Designing a minibinder for an endospore appendage protein

How does a binder grip a sheet surface where small serines and threonines lie among oily and charged side chains? That is the problem posed by this site on an endospore appendages core domain-containing protein from Peribacillus. All structures here, and every shift in binding, are computer predictions that no measurement has confirmed.

Target sequence: MPDKDEIDLIINLDHLPFPERYIYSSSSSVLNEKQKSRTKRKKKQKKTREIKDDICGHIRQKCNGKAEEYWRSIGLDPLPSGSVTVLNSSGYKMTVRADTNGNGNADIVLFSLTERDQSKSVTLDSIAKIEVTCEGDSSQICHGMYSLLIAYPKDICK

Starting minibinder, 92 residues: GRYRVNDRVVIEPQLYRDDEGRPFIRFRIEYDGEIKDRDVELVRVRDDVLLRAFIVLDRRPDFIDYLPVLLRLRGDDVRVERARLRRRRLHQ

Folding the sequences together gives this model.
Amino acid sequence: MPDKDEIDLIINLDHLPFPERYIYSSSSSVLNEKQKSRTKRKKKQKKTREIKDDICGHIRQKCNGKAEEYWRSIGLDPLPSGSVTVLNSSGYKMTVRADTNGNGNADIVLFSLTERDQSKSVTLDSIAKIEVTCEGDSSQICHGMYSLLIAYPKDICK
Amino acid sequence: GRYRVNDRVVIEPQLYRDDEGRPFIRFRIEYDGEIKDRDVELVRVRDDVLLRAFIVLDRRPDFIDYLPVLLRLRGDDVRVERARLRRRRLHQ
């Protein structure tokens, strides 16, 4: 069974009924942790490093126009920056929206994907939440994939 | 540059712009001896960034074979950092 060490681990979890829709603070395969040193500093320096997370999941929802949340930031201030990529694998119109300021509303349309196997990417300076809406016959299921490659600071000296 | 994913799959990404100036990554894909092109639109993407593209290679009634591709974009350069062929079962 694959572990959570690499991007492929997240994809390998797609047999779960509800793929991970929340950020993991999992293994830091791309992180380079600075070694803290008690060198001669005139004042205590707060150690801060950049955490990079790679979140992937499946999109599966009815084509009923109802927004479904696939990821949100929990406890991160400032909000992470990064890239958002979505694949529409079913061909029903898929609209991807984000909350970019933390107000709880995914008001910002990032893009729409109207063709099967179409994929689009965007970078955002601040990401609080990603939602997807699919349009079509409500008896139909739309399918896709999403990826967030995000970065945020973490204070490791407390 | 050209990137070998496995014995069946080789990909080569290229940045290009369409007639309206919209940027894409076009992948030239060799898959089981066939050449395919696949595009991923870059809606608004910063320079010097890491992103993932998803490319569908093969579609059957009960699964899709797809390729998540980790890319670095830097200037005019697009580089594959990692790619791995995956299969997703389609619900029956």

Each trial makes one mutation in the current lead, initially the starting design, and is compared with that lead. Mutated residues always belong to the binder.

1. What does Arg84 to Tyr do at a strand position with no lasting target contact? By the model, the chance of binding stays about the same. Tyrosine finds no steady partner either, so the swap of charge for a ring probably goes unnoticed by the target.

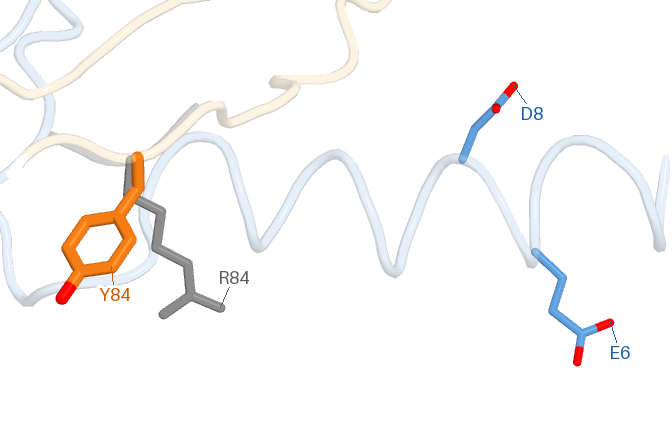
Arg84 to Tyr near target Glu6 and Asp8, with the old side chain gray, the new one orange and target residues blue. In every panel, a dashed line is a polar contact in that particular model; the discussion ignores those that don't recur across predictions.

2. What follows from Arg44 to Ile, where the loop arginine rests on target Val122 and hydrogen-bonds backbone to backbone with Thr123? The design is much less likely to bind, by the model. No reliable pose emerges, so there are no contacts to inspect. Isoleucine branches right beside the backbone, which may disturb the loop's shape.

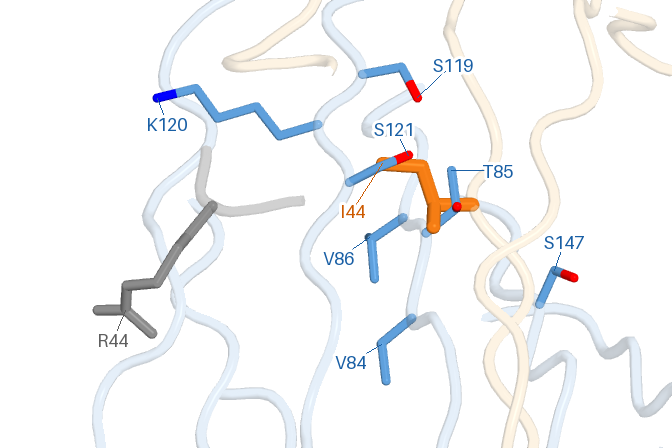
Arg44 to Ile, laid onto the earlier pose, with target Val84 to Val86, Ser119 to Ser121 and Ser147.

3. How does Tyr66 to Phe affect a ring lying against target Met145? The model sees little difference in the likelihood of binding. Phenylalanine keeps that contact despite a shifted pose, suggesting that the hydroxyl is dispensable.

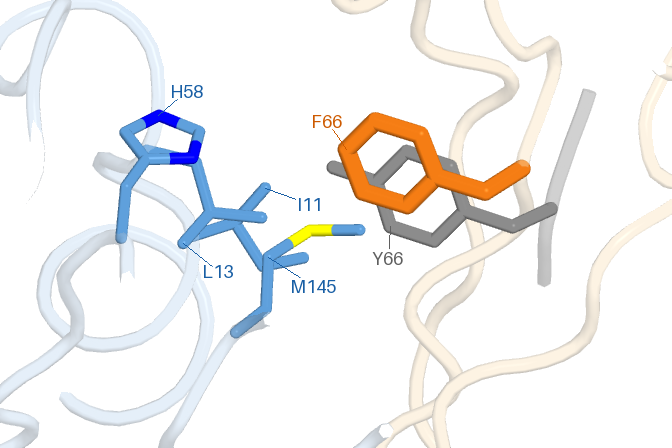
Tyr66 to Phe with target Ile11, Leu13, His58 and Met145.

4. What does Val45 to Ile do in the loop covering target Ser121, Val122 and Thr123? Predicted binding is essentially unchanged. Isoleucine covers the same residues in an adjusted pose, so there seems to be room for its extra carbon but no reward.

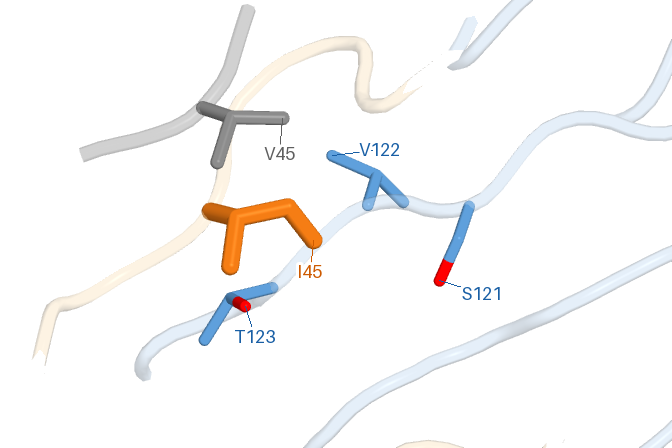
Val45 to Ile with target Ser121, Val122 and Thr123.

5. Arg59 hydrogen-bonds to the target's Ser89 backbone, forms a salt bridge with Asp117 and lies against the like-charged Arg116, so what comes of Arg59 to Lys? The model makes binding far less likely. Lysine keeps the hydrogen bond and salt bridge, and stays near Arg116 without packing on it. The pose moves, and binder Arg52 loses contacts. Arginine's flat tip can stack against another arginine, whereas lysine probably keeps the repulsion without that compensation.

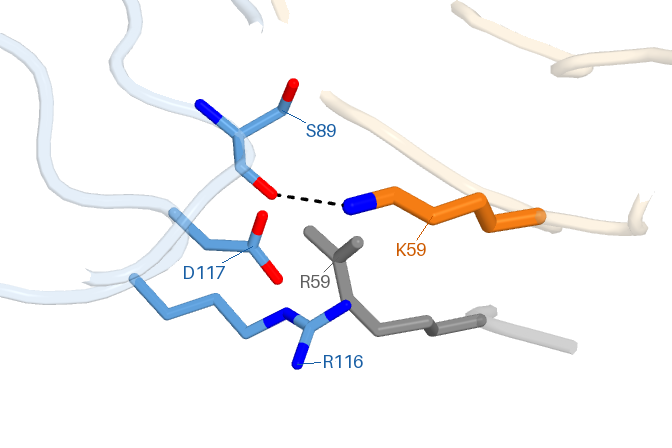
Arg59 to Lys with target Ser89, Arg116 and Asp117.

6. What happens with Glu41 to Leu, where the glutamate forms a salt bridge with target Lys120 and pairs its backbone with Ser119 and Ser121? This variant is much less likely to bind, by the model. Leucine still touches Lys120, but the salt bridge and backbone pairing disappear. The charge pair may be what holds the strands in register.

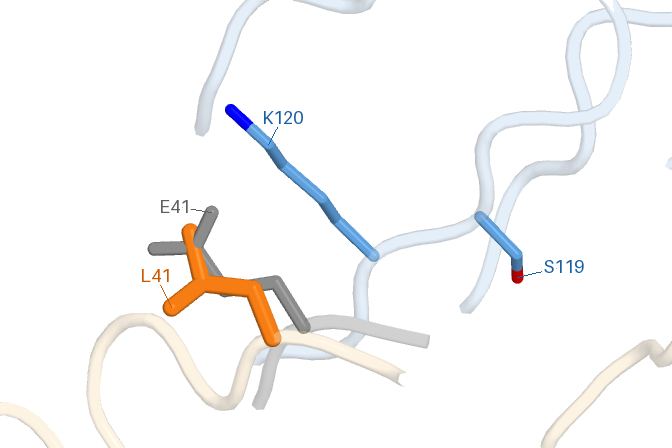
Glu41 to Leu with target Ser119 and Lys120.

7. Leu50 touches target Leu149 and bonds through its backbone to Ser83, so how does Leu50 to Phe fare? By the model, it is about as likely to bind as the current lead. The Ser83 bond survives a shift in pose while the Leu149 contact goes, hinting that this side-chain contact is worth little.

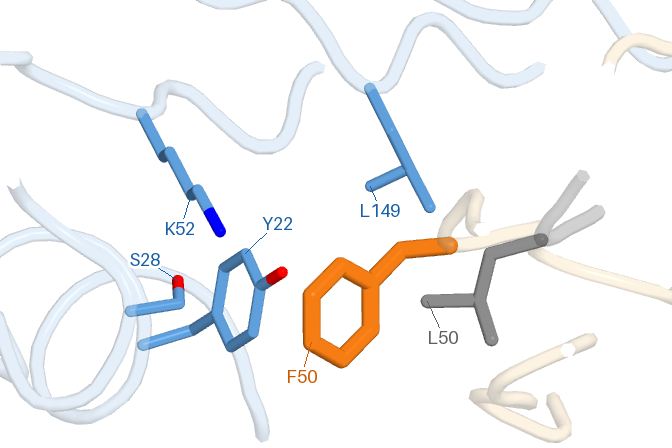
Leu50 to Phe with target Tyr22, Ser28, Lys52 and Leu149.

8. What does Arg84 to Glu, a charge reversal at a position without steady target contact, bring? The modelled chance of binding hardly moves. The pose shifts, but glutamate also stays unengaged, consistent with a position outside the interface.

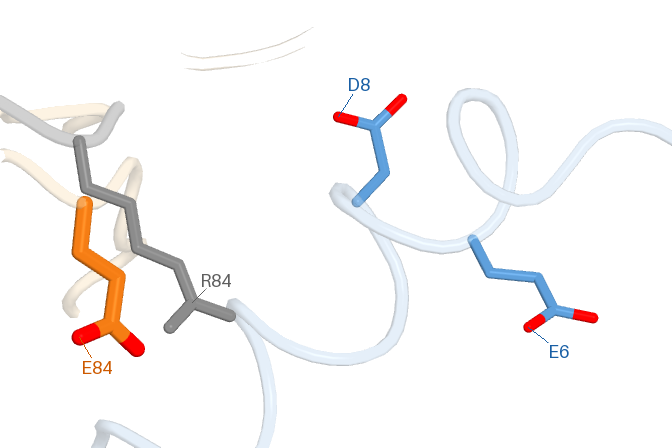
Arg84 to Glu near target Glu6 and Asp8.

9. How does Val45 to Ala affect the loop over target Ser121 to Thr123? Binding becomes less likely, by the model. Alanine only grazes Thr123, and the backbones of binder Arg44 and Arg46 each lose a hydrogen bond to it. Valine or isoleucine probably supplies bulk that seats the loop.

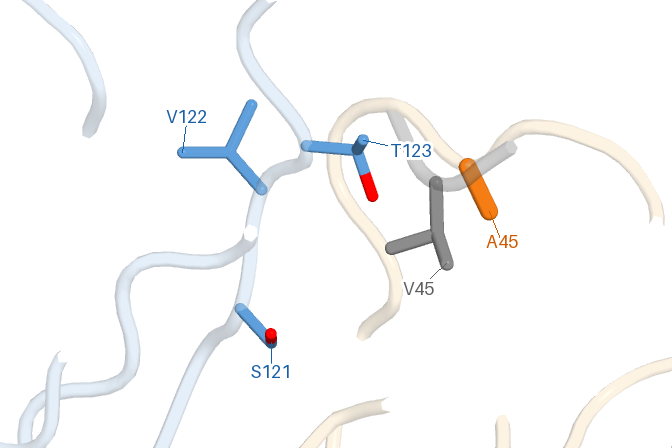
Val45 to Ala with target Ser121, Val122 and Thr123.

10. What about Val45 to Asp, over the same target stretch? The model rates this far less likely to bind. Aspartate scarcely reaches Thr123, and backbone bonds from binder Glu41 to target Ser119 and from binder Arg46 to target Thr123 break. Beyond the lost packing, a charge may be costly where a nonpolar group fits.

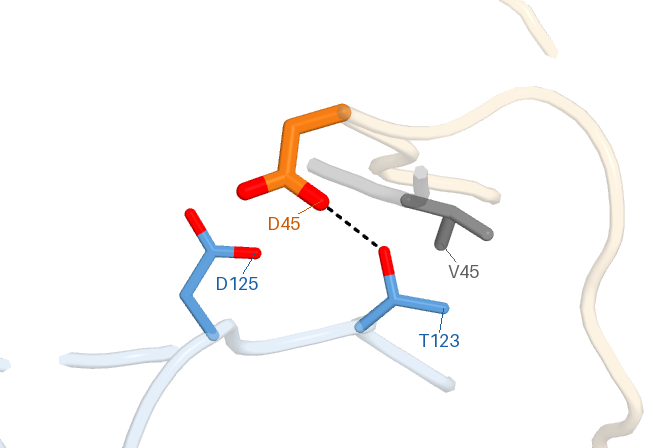
Val45 to Asp with target Thr123 and Asp125, the old binder laid onto the new pose.

11. What does Leu42 to Val do to a strand residue that only brushes target Ser121? The predicted likelihood of binding falls sharply. Valine touches just as lightly, but the pose slides: binder Val43 gains backbone bonding to target Thr123, while binder Val40 and Glu41 let go of Ser119. Leucine may matter through how it positions its own strand.

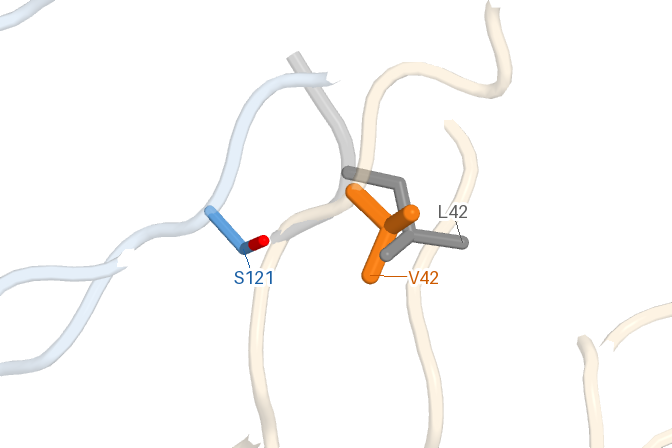
Leu42 to Val with target Ser121, the old binder laid onto the new pose.

12. How does Arg44 to Tyr play out beside target Val122 and Thr123? It is less likely to bind, by the model, though the drop is smaller than with isoleucine. Backbone pairing with Thr123 survives, but the Val122 contact goes and binder Val45 loosens. Both replacements suggest that a long, flexible side chain suits this loop.

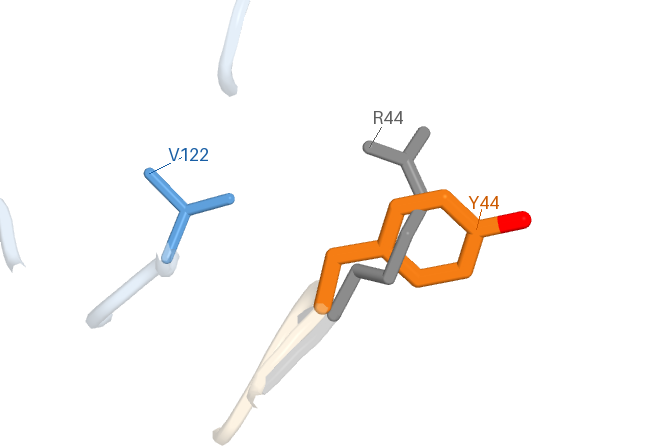
Arg44 to Tyr with target Val122.

13. What follows from Arg46 to Pro, where the arginine leans on target Thr123 and bonds to it through the backbone? By the model, binding is far less likely. The complex has no dependable pose. Proline lacks a backbone NH and restricts the chain's angles, and either could upset this loop.

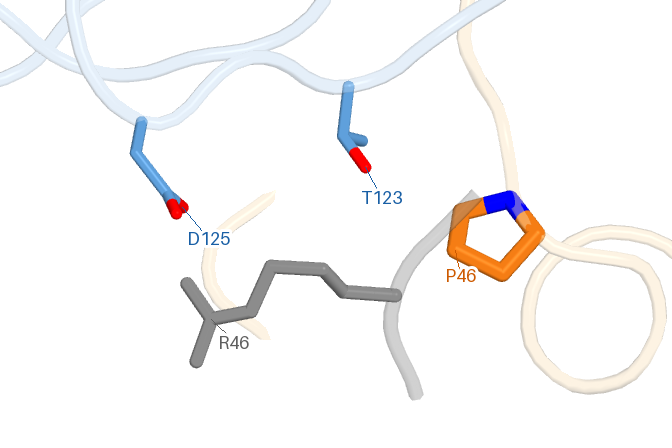
Arg46 to Pro, laid onto the earlier pose, with target Thr123 and Asp125.

14. Arg52 touches target Ile7, Cys56 and Ser147, hydrogen-bonds with Thr85 and Ser147 and forms a salt bridge with Asp54, so what does Arg52 to Phe do? The design is more likely to bind, by the model, and becomes the current lead. In a shifted pose, the ring sits against target Leu13, Leu16, Cys56, Ser147 and Leu149, with a backbone bond to Ser147. Binder Phe54 also reaches Cys56. Covering this largely oily patch apparently outweighs the lost salt bridge.

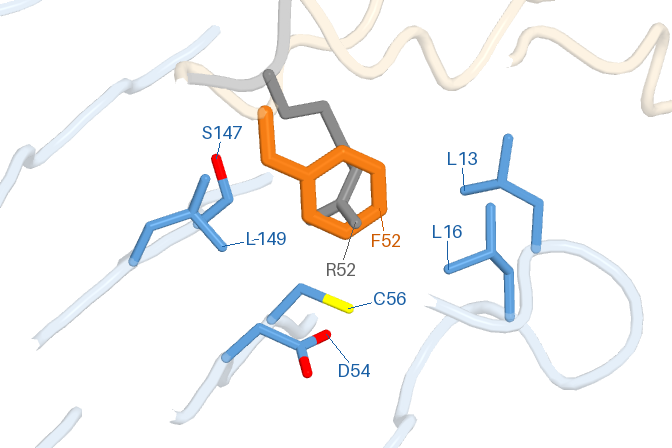
Arg52 to Phe with target Leu13, Leu16, Asp54, Cys56, Ser147 and Leu149, the old binder laid onto the new pose.

15. With Phe52 carried forward, what does Leu42 to Ile do at that light contact with target Ser121? The model finds it much less likely to bind. Isoleucine still only brushes Ser121, and binder Val40 and Glu41 again lose target Ser119. Like valine, it branches next to the backbone, which may displace this end of the strand.

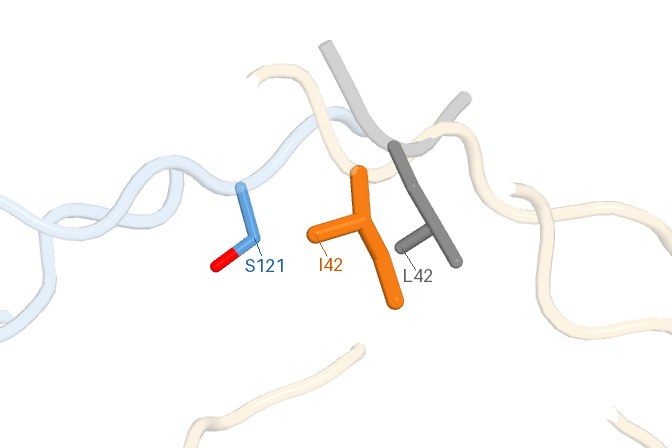
Leu42 to Ile with target Ser121.

16. How does Leu51 to Ile affect a strand residue skimming target Ser83, Thr85, Ser121 and Leu149? Binding is more likely, by the model, and the current lead now carries Phe52 and Ile51. Isoleucine skims the same residues, while binder Arg44 gains contact with target Val122. The contacts explain little here, although isoleucine's preference for strands may steady the binder.

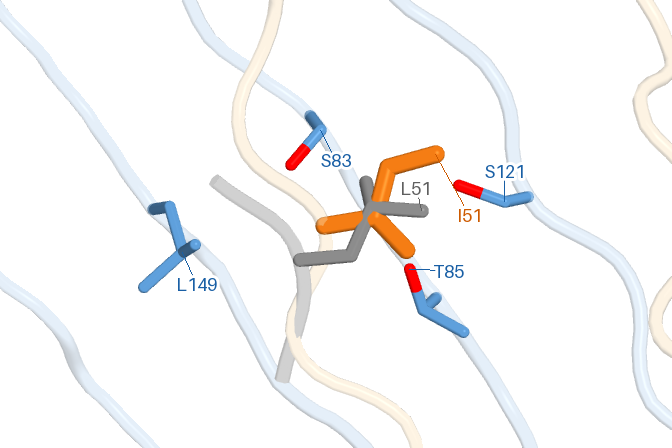
Leu51 to Ile with target Ser83, Thr85, Ser121 and Leu149.

17. What comes of Phe54 to His, where the ring lies on target Cys56 and Met145? The model puts it about level with the current lead, which stays. Histidine keeps both contacts and adds a hydrogen bond to Ser147. However, binder Phe52 loses its own bond to Ser147 and binder Glu41 its salt bridge, so gains and losses may cancel.

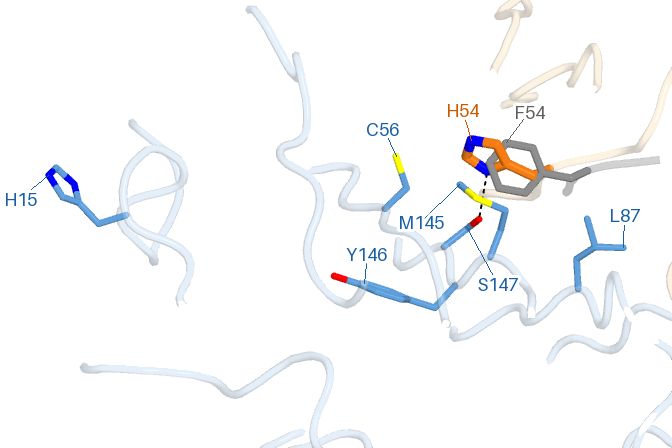
Phe54 to His with target His15, Cys56, Leu87, Met145, Tyr146 and Ser147.

The best design overall combines Arg52 to Phe with Leu51 to Ile. By the model, it is far more likely to bind than the starting design, and its interface is predicted with confidence.

Final sequence: GRYRVNDRVVIEPQLYRDDEGRPFIRFRIEYDGEIKDRDVELVRVRDDVLIFAFIVLDRRPDFIDYLPVLLRLRGDDVRVERARLRRRRLHQ

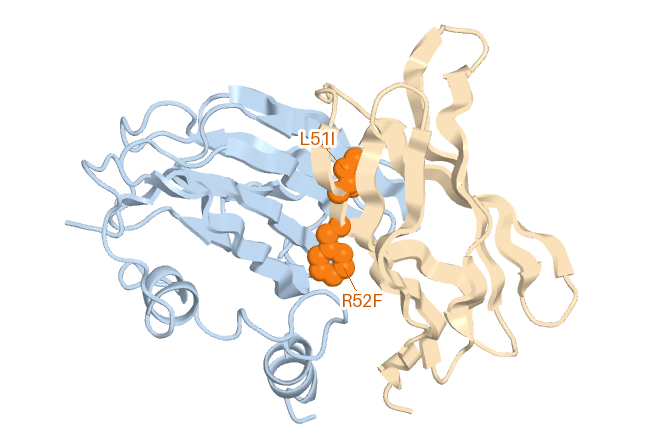
The final complex, with the target pale blue, the binder pale orange and the side chains that differ from the start as orange spheres.

What does this target want from a binder? The predictions favor backbone pairing along target Ser119 to Thr123, made by binder Glu41, Val43 and Arg44, with the glutamate's charge facing target Lys120. They favor leucine at binder position 42, arginine at 44 and valine or isoleucine at 45, although Val45 makes no steady contact in the final pose.

Across the sheet, they favor isoleucine at binder position 51 and phenylalanine at 52, which finally rests on target Pro17, Cys56, Ser147 and Leu149. Rings at binder positions 54 and 66 cover target Met145, and binder Arg59 suits target Ser89, Arg116 and Asp117. Binder positions 50 and 84 tolerate the changes tried.

The predictions argue against branching beside the backbone at binder positions 42 and 44, tyrosine at 44, a tiny or acidic residue at 45, proline at 46, leucine at 41 and lysine at 59.